# Substitutions in a minibinder against a Leptospira FliG domain

The starting design was a 63-residue minibinder with three helices, and modelling could not place it reliably on its target, a FliG C-terminal domain-containing protein from Leptospira.

Target sequence, possibly a single domain of the protein: HCFVSAGGKVISNGKRAAELLGKLDPQDSQKLFSRIREKSQSFAENINKHFFRMEDLMDLSREALNKFMGEIHPIVTATAFKGTEPETKQVLLERLDPSLASSIRLEEDSMGPVSLAEIETAQNGLLEIFKESVESGRIKFRRKN

Starting design: SDDEERFFGELLDVMIDFLDERRGRNYDRRRVRRRFERRREQLEDLGLDDAADIFEDFIDIIV

Folding the sequences together gives this model.
């Protein structure tokens, strides 16, 4: 049983919690999410349906990862990777087809200075497409925890 | 329960509003902490222990 707002929409606590976590800096967000997961794995899973991170791409199969990343312009991926943890970036590049990985590396090498705002815009754009692809069923995603 | 879901949803909205309002401003940490502790106690009184624990973690991390 859910509250219905004017206009008939249903707003879940998982979506609200994901919005909350998105307003925190990364360290506070990770701490709070970790404590939520300790108290209720099911609530943490509900939050994850609405809160996607670059590290979640490591949980895609190699085939799904390449299908998804092949639809993203390499300059966007290269920009997003500038704000991504080196270990995550390394894992993703190793799993991509060599031609795609080379295109992303080429864009990164030819790229000039990139602001934090540009990095955040690229990551958010990439992750919104990821979210849409998962929700539509175009790619299969299951977080491996 | 429906009451648990509604009450926790209201708390999430309060947390979101706090984050939006505190941006770039000083606030009385003790007064805000006491206000949030009263809300945590309400959760415990309703038997919503997991929600109360999560709210306590929010207070400790953010406030």
């Amino acid at each position: 049983h859910c509250f219905v707002s004017a206009g008939g929409k249903v707003i879940s606590n998982g979506k609200r919690a994901a919005e909350l976590l998105g307003k925190l800096d990364p360290q506070d967000s990770q701490k709070l999410f970790s404590r939520i997961r300790e108290k209720s794995q099911s609530f943490a899973e509900n939050i994850n349906k609405h809160f996607f991170r670059m590290e979640d791409l490591m949980d895609l199969s190699r085939e799904a990862l390449n299908k998804f990343m092949g639809e993203i312009h390499p300059i966007v991926t290269a920009t997003a990777f500038k704000g991504t943890e080196p270990e995550t970036k390394q894992v993703l590049l190793e799993r991509l087809d060599p031609s795609l990985a080379s295109s992303i590396r080429l864009e990164e090498d030819s790229m000039g200075p990139v602001s934090l705002a540009e990095i955040e815009t690229a990551q958010n754009g990439l992750l919104e497409i990821f979210k849409e692809s998962v929700e539509s069923g175009r790619i299969k995603f299951r977080r491996k925890n | 329960s429906d009451d648990e879901e509604r009450f926790f949803g209201e708390l999430l909205d309060v947390m979101i509003d706090f984050l939006d309002e505190r941006r770039g401003r000083n606030y009385d940490r003790r007064r805000v902490r006491r206000r949030f502790e009263r809300r945590r106690e309400q959760l415990e009184d309703l038997g919503l222990d997991d929600a109360a624990d999560i709210f306590e973690d929010f207070i400790d991390i953010i406030v």

All structures, and all verdicts on whether a change helped, hurt or preserved binding, were computed rather than measured. Each design was made from the running best and compared with it. Substitutions always refer to the binder.

## D2Y, F8N, M15L and D20M

The design combining D2Y, F8N, M15L and D20M, all in helix 1, ranked lower than the start. Neither had a dependable pose, so contacts could not explain the result. F8N exchanged an aromatic ring for a small polar amide, but its effect was not isolated.

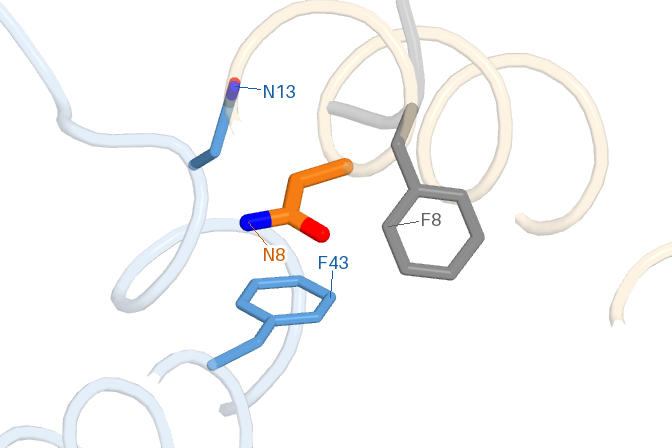
F8N near target N13 and F43, with the old binder laid onto the new pose, the old side chain gray, the new one orange and target residues blue. Each close-up shows one of several predicted models, with close polar atoms joined by dashes; only those that persist from model to model count as bonds in the text.

## M15V, I16V, L19G and D20T

The predicted effect of M15V, I16V, L19G and D20T was negative, and the binder's placement stayed uncertain. Three hydrophobic side chains in helix 1 shrank, and glycine tends to destabilize helices, so either change may have contributed.

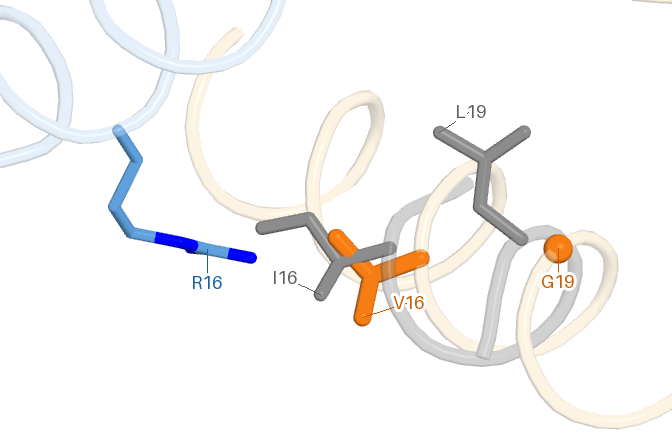
I16V and L19G near target R16, with the old binder laid onto the new pose.

## D2H, E5K, R6L and L19Y

With D2H, E5K, R6L and L19Y, the design ranked lower. The beginning of helix 1 lost two acidic side chains, but without a reliable pose the outcome could not be tied to any contact.

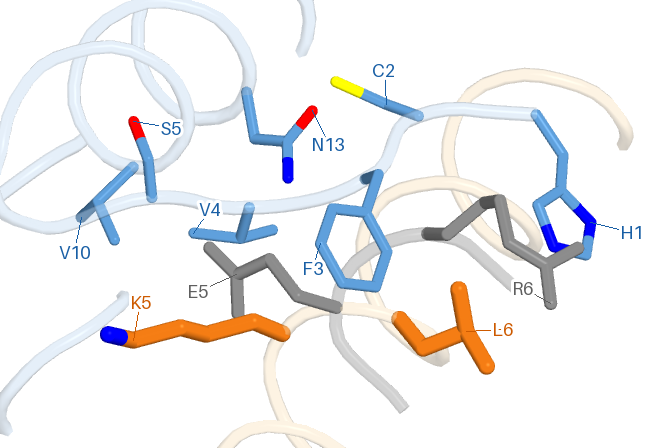
E5K and R6L with target H1 to S5, V10 and N13.

## D2Y, F8H and M15L

D2Y, F8H and M15L had a negative predicted effect, leaving the start as the running best. Binder F8 again gave way to a more polar residue, although no settled pose was available to show whether that mattered.

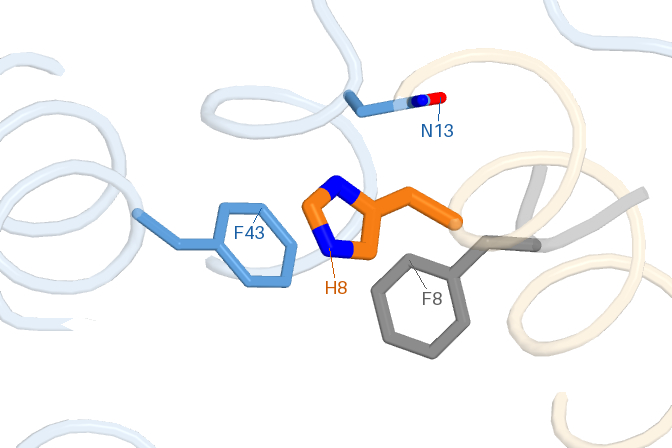
F8H beside target N13 and F43.

## D2E, I16L, F58Y and I62F

After D2E, I16L, F58Y and I62F, the modelled interface improved, and this design became the running best. The binder now took up a defined position. Its L16, in helix 1, lay against target F3 and L20, while Y58, in helix 3, met target L24. Binder E2 and F62 made no lasting contact. Hydrophobic packing from two helices may have settled the pose, though no single substitution could be credited.

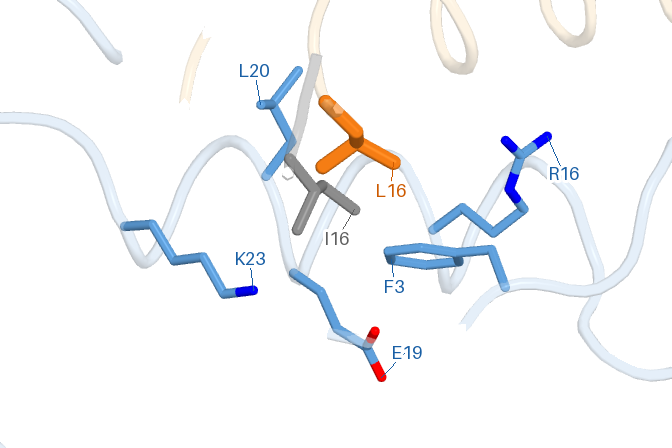
I16L among target F3, R16, E19, L20 and K23.

## E2D, F7L and L16I

The design carrying E2D, F7L and L16I ranked lower, and its pose became uncertain. Binder F7 had rested on target K39, and L16 on target F3 and L20, while E2 had no steady partner. Losing the ring at position 7 or moving the branch point at 16 may have loosened the packing of helix 1.

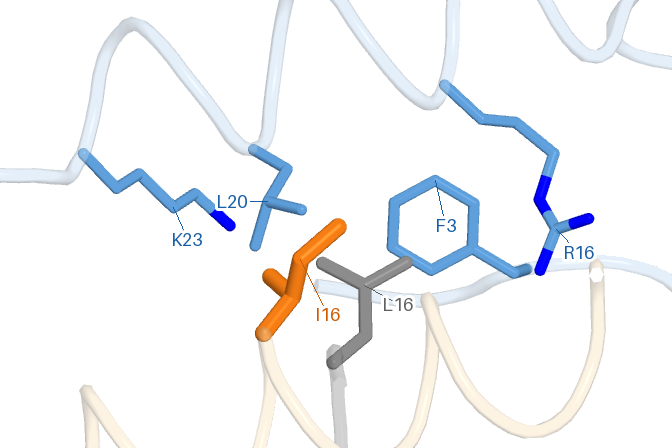
L16I near target F3, R16, L20 and K23, overlaid on the earlier pose.

## L12W, R23Q and I61K

L12W, R23Q and I61K made the modelled interface deteriorate sharply, leaving no reliable placement. Binder L12 had nestled against target N13, R16 and A17, where tryptophan may have been too bulky, and I61 had touched target D28. Any relief from removing the binder's loop charge at R23, close to the similarly positive target K23, did not rescue the combination.

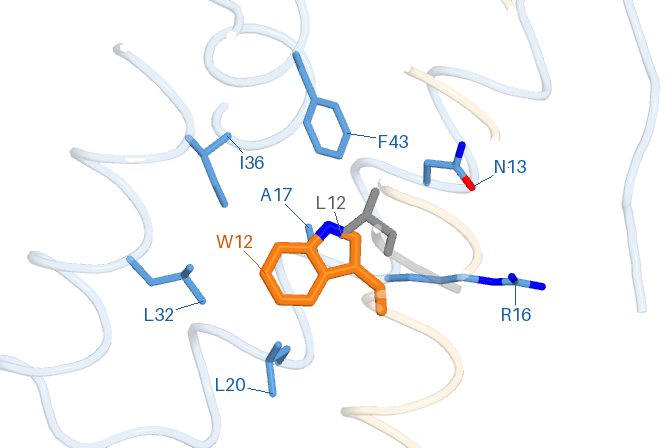
L12W with target N13, R16, A17, L20, L32, I36 and F43.

## G9Y

On its own, G9Y had a strongly negative predicted effect. Binder G9, in helix 1, had only grazed target N13 and R16, yet with tyrosine the defined pose was lost. Glycine probably let the helix approach the target closely, which would explain why a position with so little contact mattered.

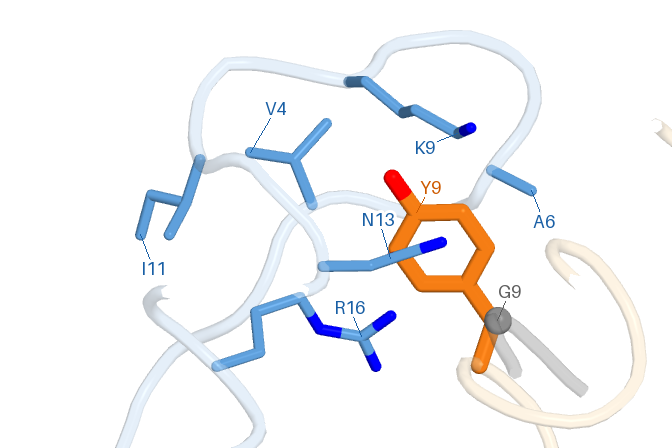
G9Y near target I11, N13 and R16, overlaid on the earlier pose.

## E4S, E5R, L19Y and I54R

Together, E4S, E5R, L19Y and I54R ranked far lower and gave no trustworthy pose. Binder E4 had hydrogen-bonded to target S40, and E5 to target N13. L19 had lain against target L20 and K23, and I54 against target R35. Removing two acids and adding two arginines plausibly suited this positively charged surface poorly.

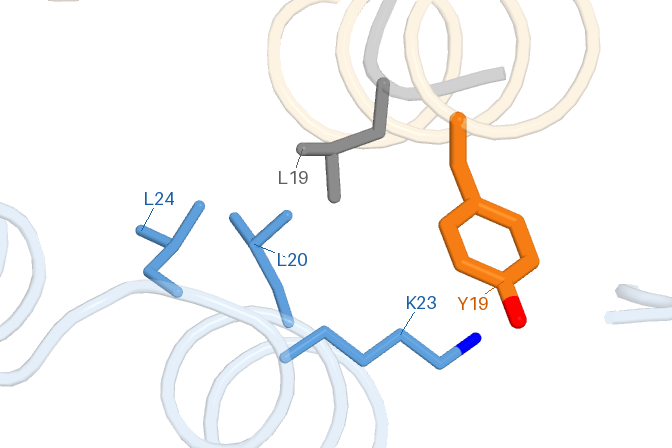
L19Y near target L20, K23 and L24, overlaid on the earlier pose.

## R22T

The single substitution R22T ranked higher and was carried forward. Neither arginine nor threonine at this site, near the end of helix 1, kept a steady contact with the target. Elsewhere, binder D50 gained packing against target K39. Less positive charge facing a basic surface might have helped, but local contacts did not explain the gain.

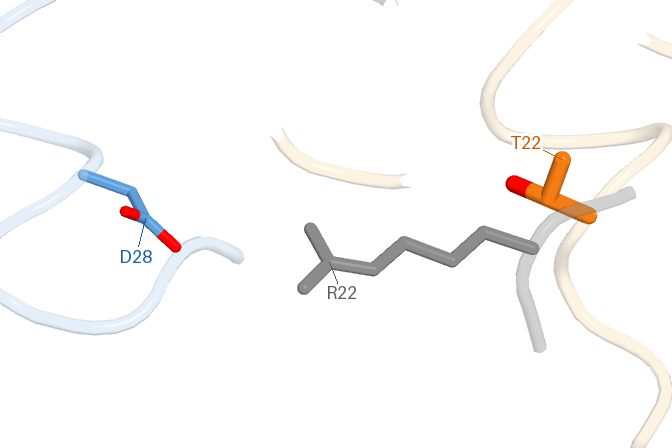
R22T shown with target D28.

## E5S, I54Y and F62M

The predicted effect of E5S, I54Y and F62M was strongly negative, and the binder could no longer be placed reliably. Its E5 had hydrogen-bonded to target N13, I54 had leaned on target R35, and F62 had just brushed target L24. Serine may have been too short to keep the same bonds, or tyrosine too large for the space at 54.

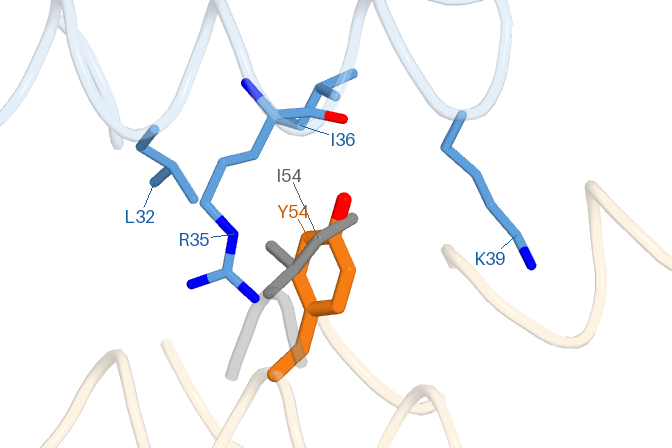
I54Y among target L32, R35, I36 and K39.

## G9S, L12E, I61N and F62W

With G9S, L12E, I61N and F62W, the modelled interface deteriorated greatly and the pose became unclear. Binder G9 and L12 had faced the target around N13 and R16, while I61 and F62 had reached target D28 and L24, respectively. Burying a charge at 12 or crowding position 9 could each have been costly.

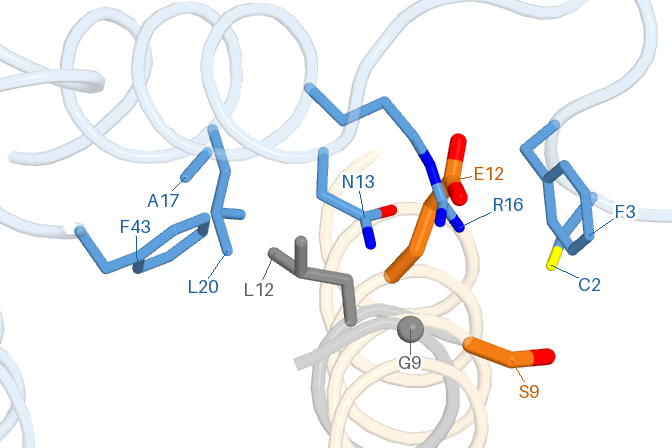
L12E and G9S near target N13, R16, A17 and L20, overlaid on the earlier pose.

## F7L, L16I and I61V

F7L, L16I and I61V produced a design that ranked far lower and lacked a settled pose. The replaced residues had contacted target K39, L20 and D28, respectively. All three positions stayed hydrophobic, suggesting that side-chain shape and reach also mattered.

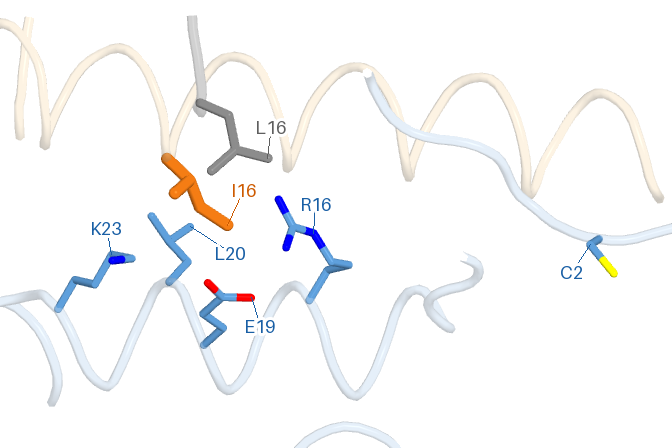
L16I with target C2, R16, E19, L20 and K23.

## E4R, D49H, D50E and Y58M

E4R, D49H, D50E and Y58M had a large negative predicted effect, with no dependable placement afterwards. Binder E4 had hydrogen-bonded to target S40, D50 had formed a salt bridge with target K39, and Y58 had covered target L20, L24 and L32. D49 had no lasting contact. Charge reversal at 4 and loss of the ring at 58 were both plausible causes.

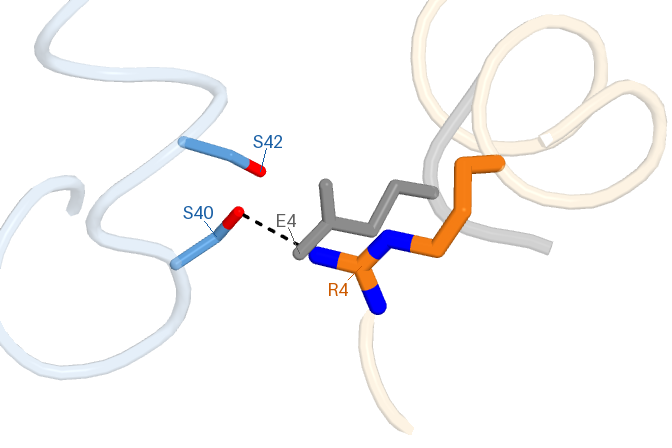
E4R beside target S40 and S42.

## F8T, G9D, I54E and F62Y

The design with F8T, G9D, I54E and F62Y ranked much lower, and its position was unresolved. Binder F8 had spanned target I36, K39, S40 and F43, a patch that threonine could hardly fill. G9D added bulk and charge near target N13, I54E replaced a hydrophobic contact with target R35, and F62Y altered a marginal one with target L24. Their shares in the loss could not be separated.

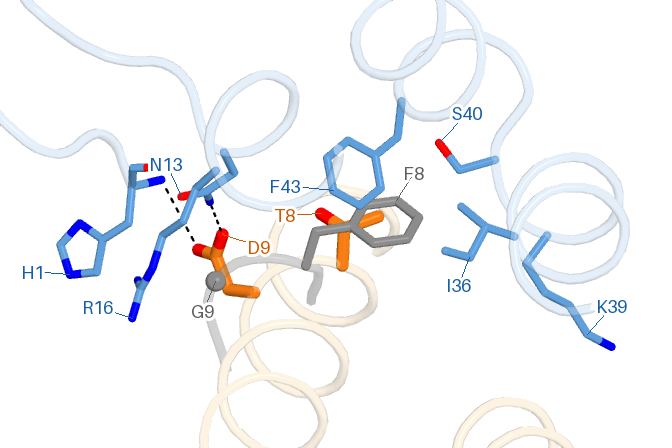
F8T and G9D with target N13, R16, I36, K39, S40 and F43.

## E4Q, V32T and Y58M

Under E4Q, V32T and Y58M, the modelled interface deteriorated, although the pose remained defined. Binder Q4 kept the hydrogen bond to target S40, and position 32, in helix 2, had no steady contact before or after. Where Y58 had reached target L20, L24 and L32, M58 met only L20. Reduced coverage of these leucines was a likely contributor.

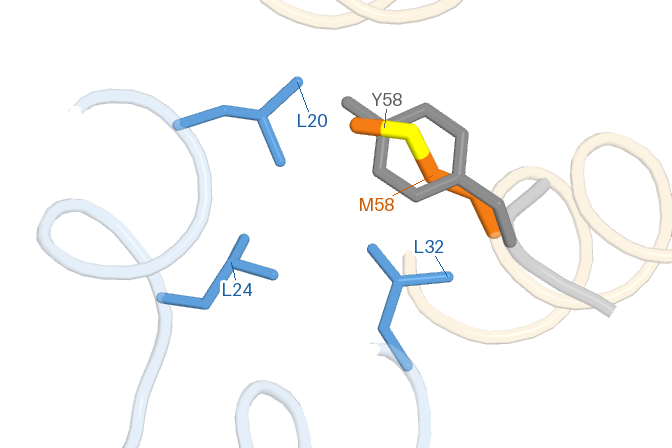
Y58M beside target L20, L24 and L32.

## L19Y, D50E and I61V

The predicted effect of L19Y, D50E and I61V was positive, and all three entered the running best. Binder L19 had touched only target K23, whereas the broader Y19 ring lay across L20, K23 and L24. E50 preserved the packing and salt bridge with target K39, and the shorter V61 only skimmed target D28. Binder L16 also gained contact with target R16, and binder R23 no longer sat close to target K23.

The wider tyrosine contact offered a plausible explanation. Each of these substitutions had appeared in a lower-ranked design, so a group's result was a poor guide to its individual members.

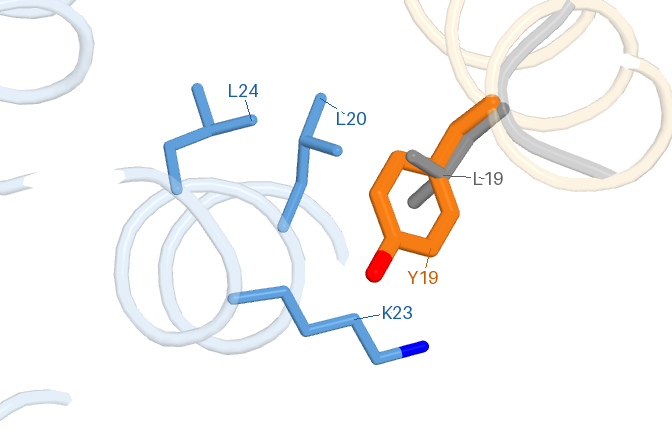
L19Y beside target L20, K23 and L24.

## L16I, D53A and Y58M

With L16I, D53A and Y58M, the design ranked higher and became the running best. Binder I16 retained contact with target R16 and L20, and A53, like the aspartate before it, scarcely reached target R35. Position 58 shifted from target L24 and L32 to K31 and L32, while binder D57 gained a backbone hydrogen bond to target K31.

L16I and Y58M had previously appeared only in lower-ranked designs. With Y19 now covering target L20 and L24, the ring at 58 may have become dispensable, though none of the three substitutions was tested alone.

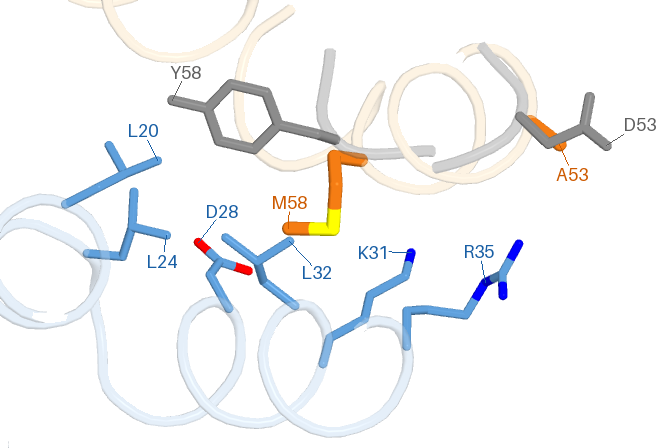
Y58M and D53A with target L20, L24, D28, K31, L32 and R35.

## The final design and what the predictions favored

That last design was the overall best and ranked far higher than the start. It carried D2E, L19Y, R22T, D50E, D53A, F58M, I61V and I62F, with position 16 back at isoleucine. It sat in a confidently modelled pose, with helices 1 and 3 against a largely helical target surface.

Final sequence: SEDEERFFGELLDVMIDFYDETRGRNYDRRRVRRRFERRREQLEDLGLDEAAAIFEDMIDVFV

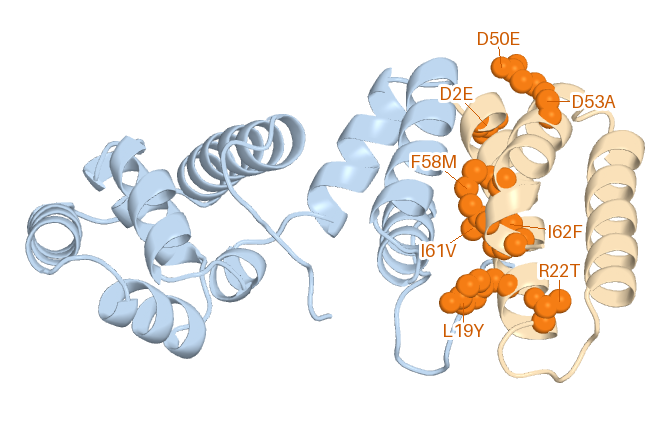
The final complex, with the target pale blue, the binder pale orange and side chains that differ from the start as orange spheres.

The predictions favored a hydrophobic core to the interface. In helix 1, this meant an aromatic F8 against target I36 and F43, leucine at 12 beside target A17, and M15, a branched aliphatic residue at 16 and Y19 around target L20. Helix 3 added M58 against target K31 and L32, and V61 against target L24 and D28. Binder F7 and I54 supplied nonpolar packing around target K39 and R35.

Around that core, the predictions favored hydrogen bonds from binder E4 and E5 to target S40 and N13, and acids at 13, 50 and 57 forming salt bridges with target R16, K39 and R35, respectively. One like-charge pairing, binder R23 near target K23, was present again in the final model.

The clearest thing to avoid was a bulky replacement for binder G9. On the weaker evidence of combined substitutions, the predictions also disfavored polar residues at 8, bulky or charged residues at 12 and 54, and positive charges at 4 and 5.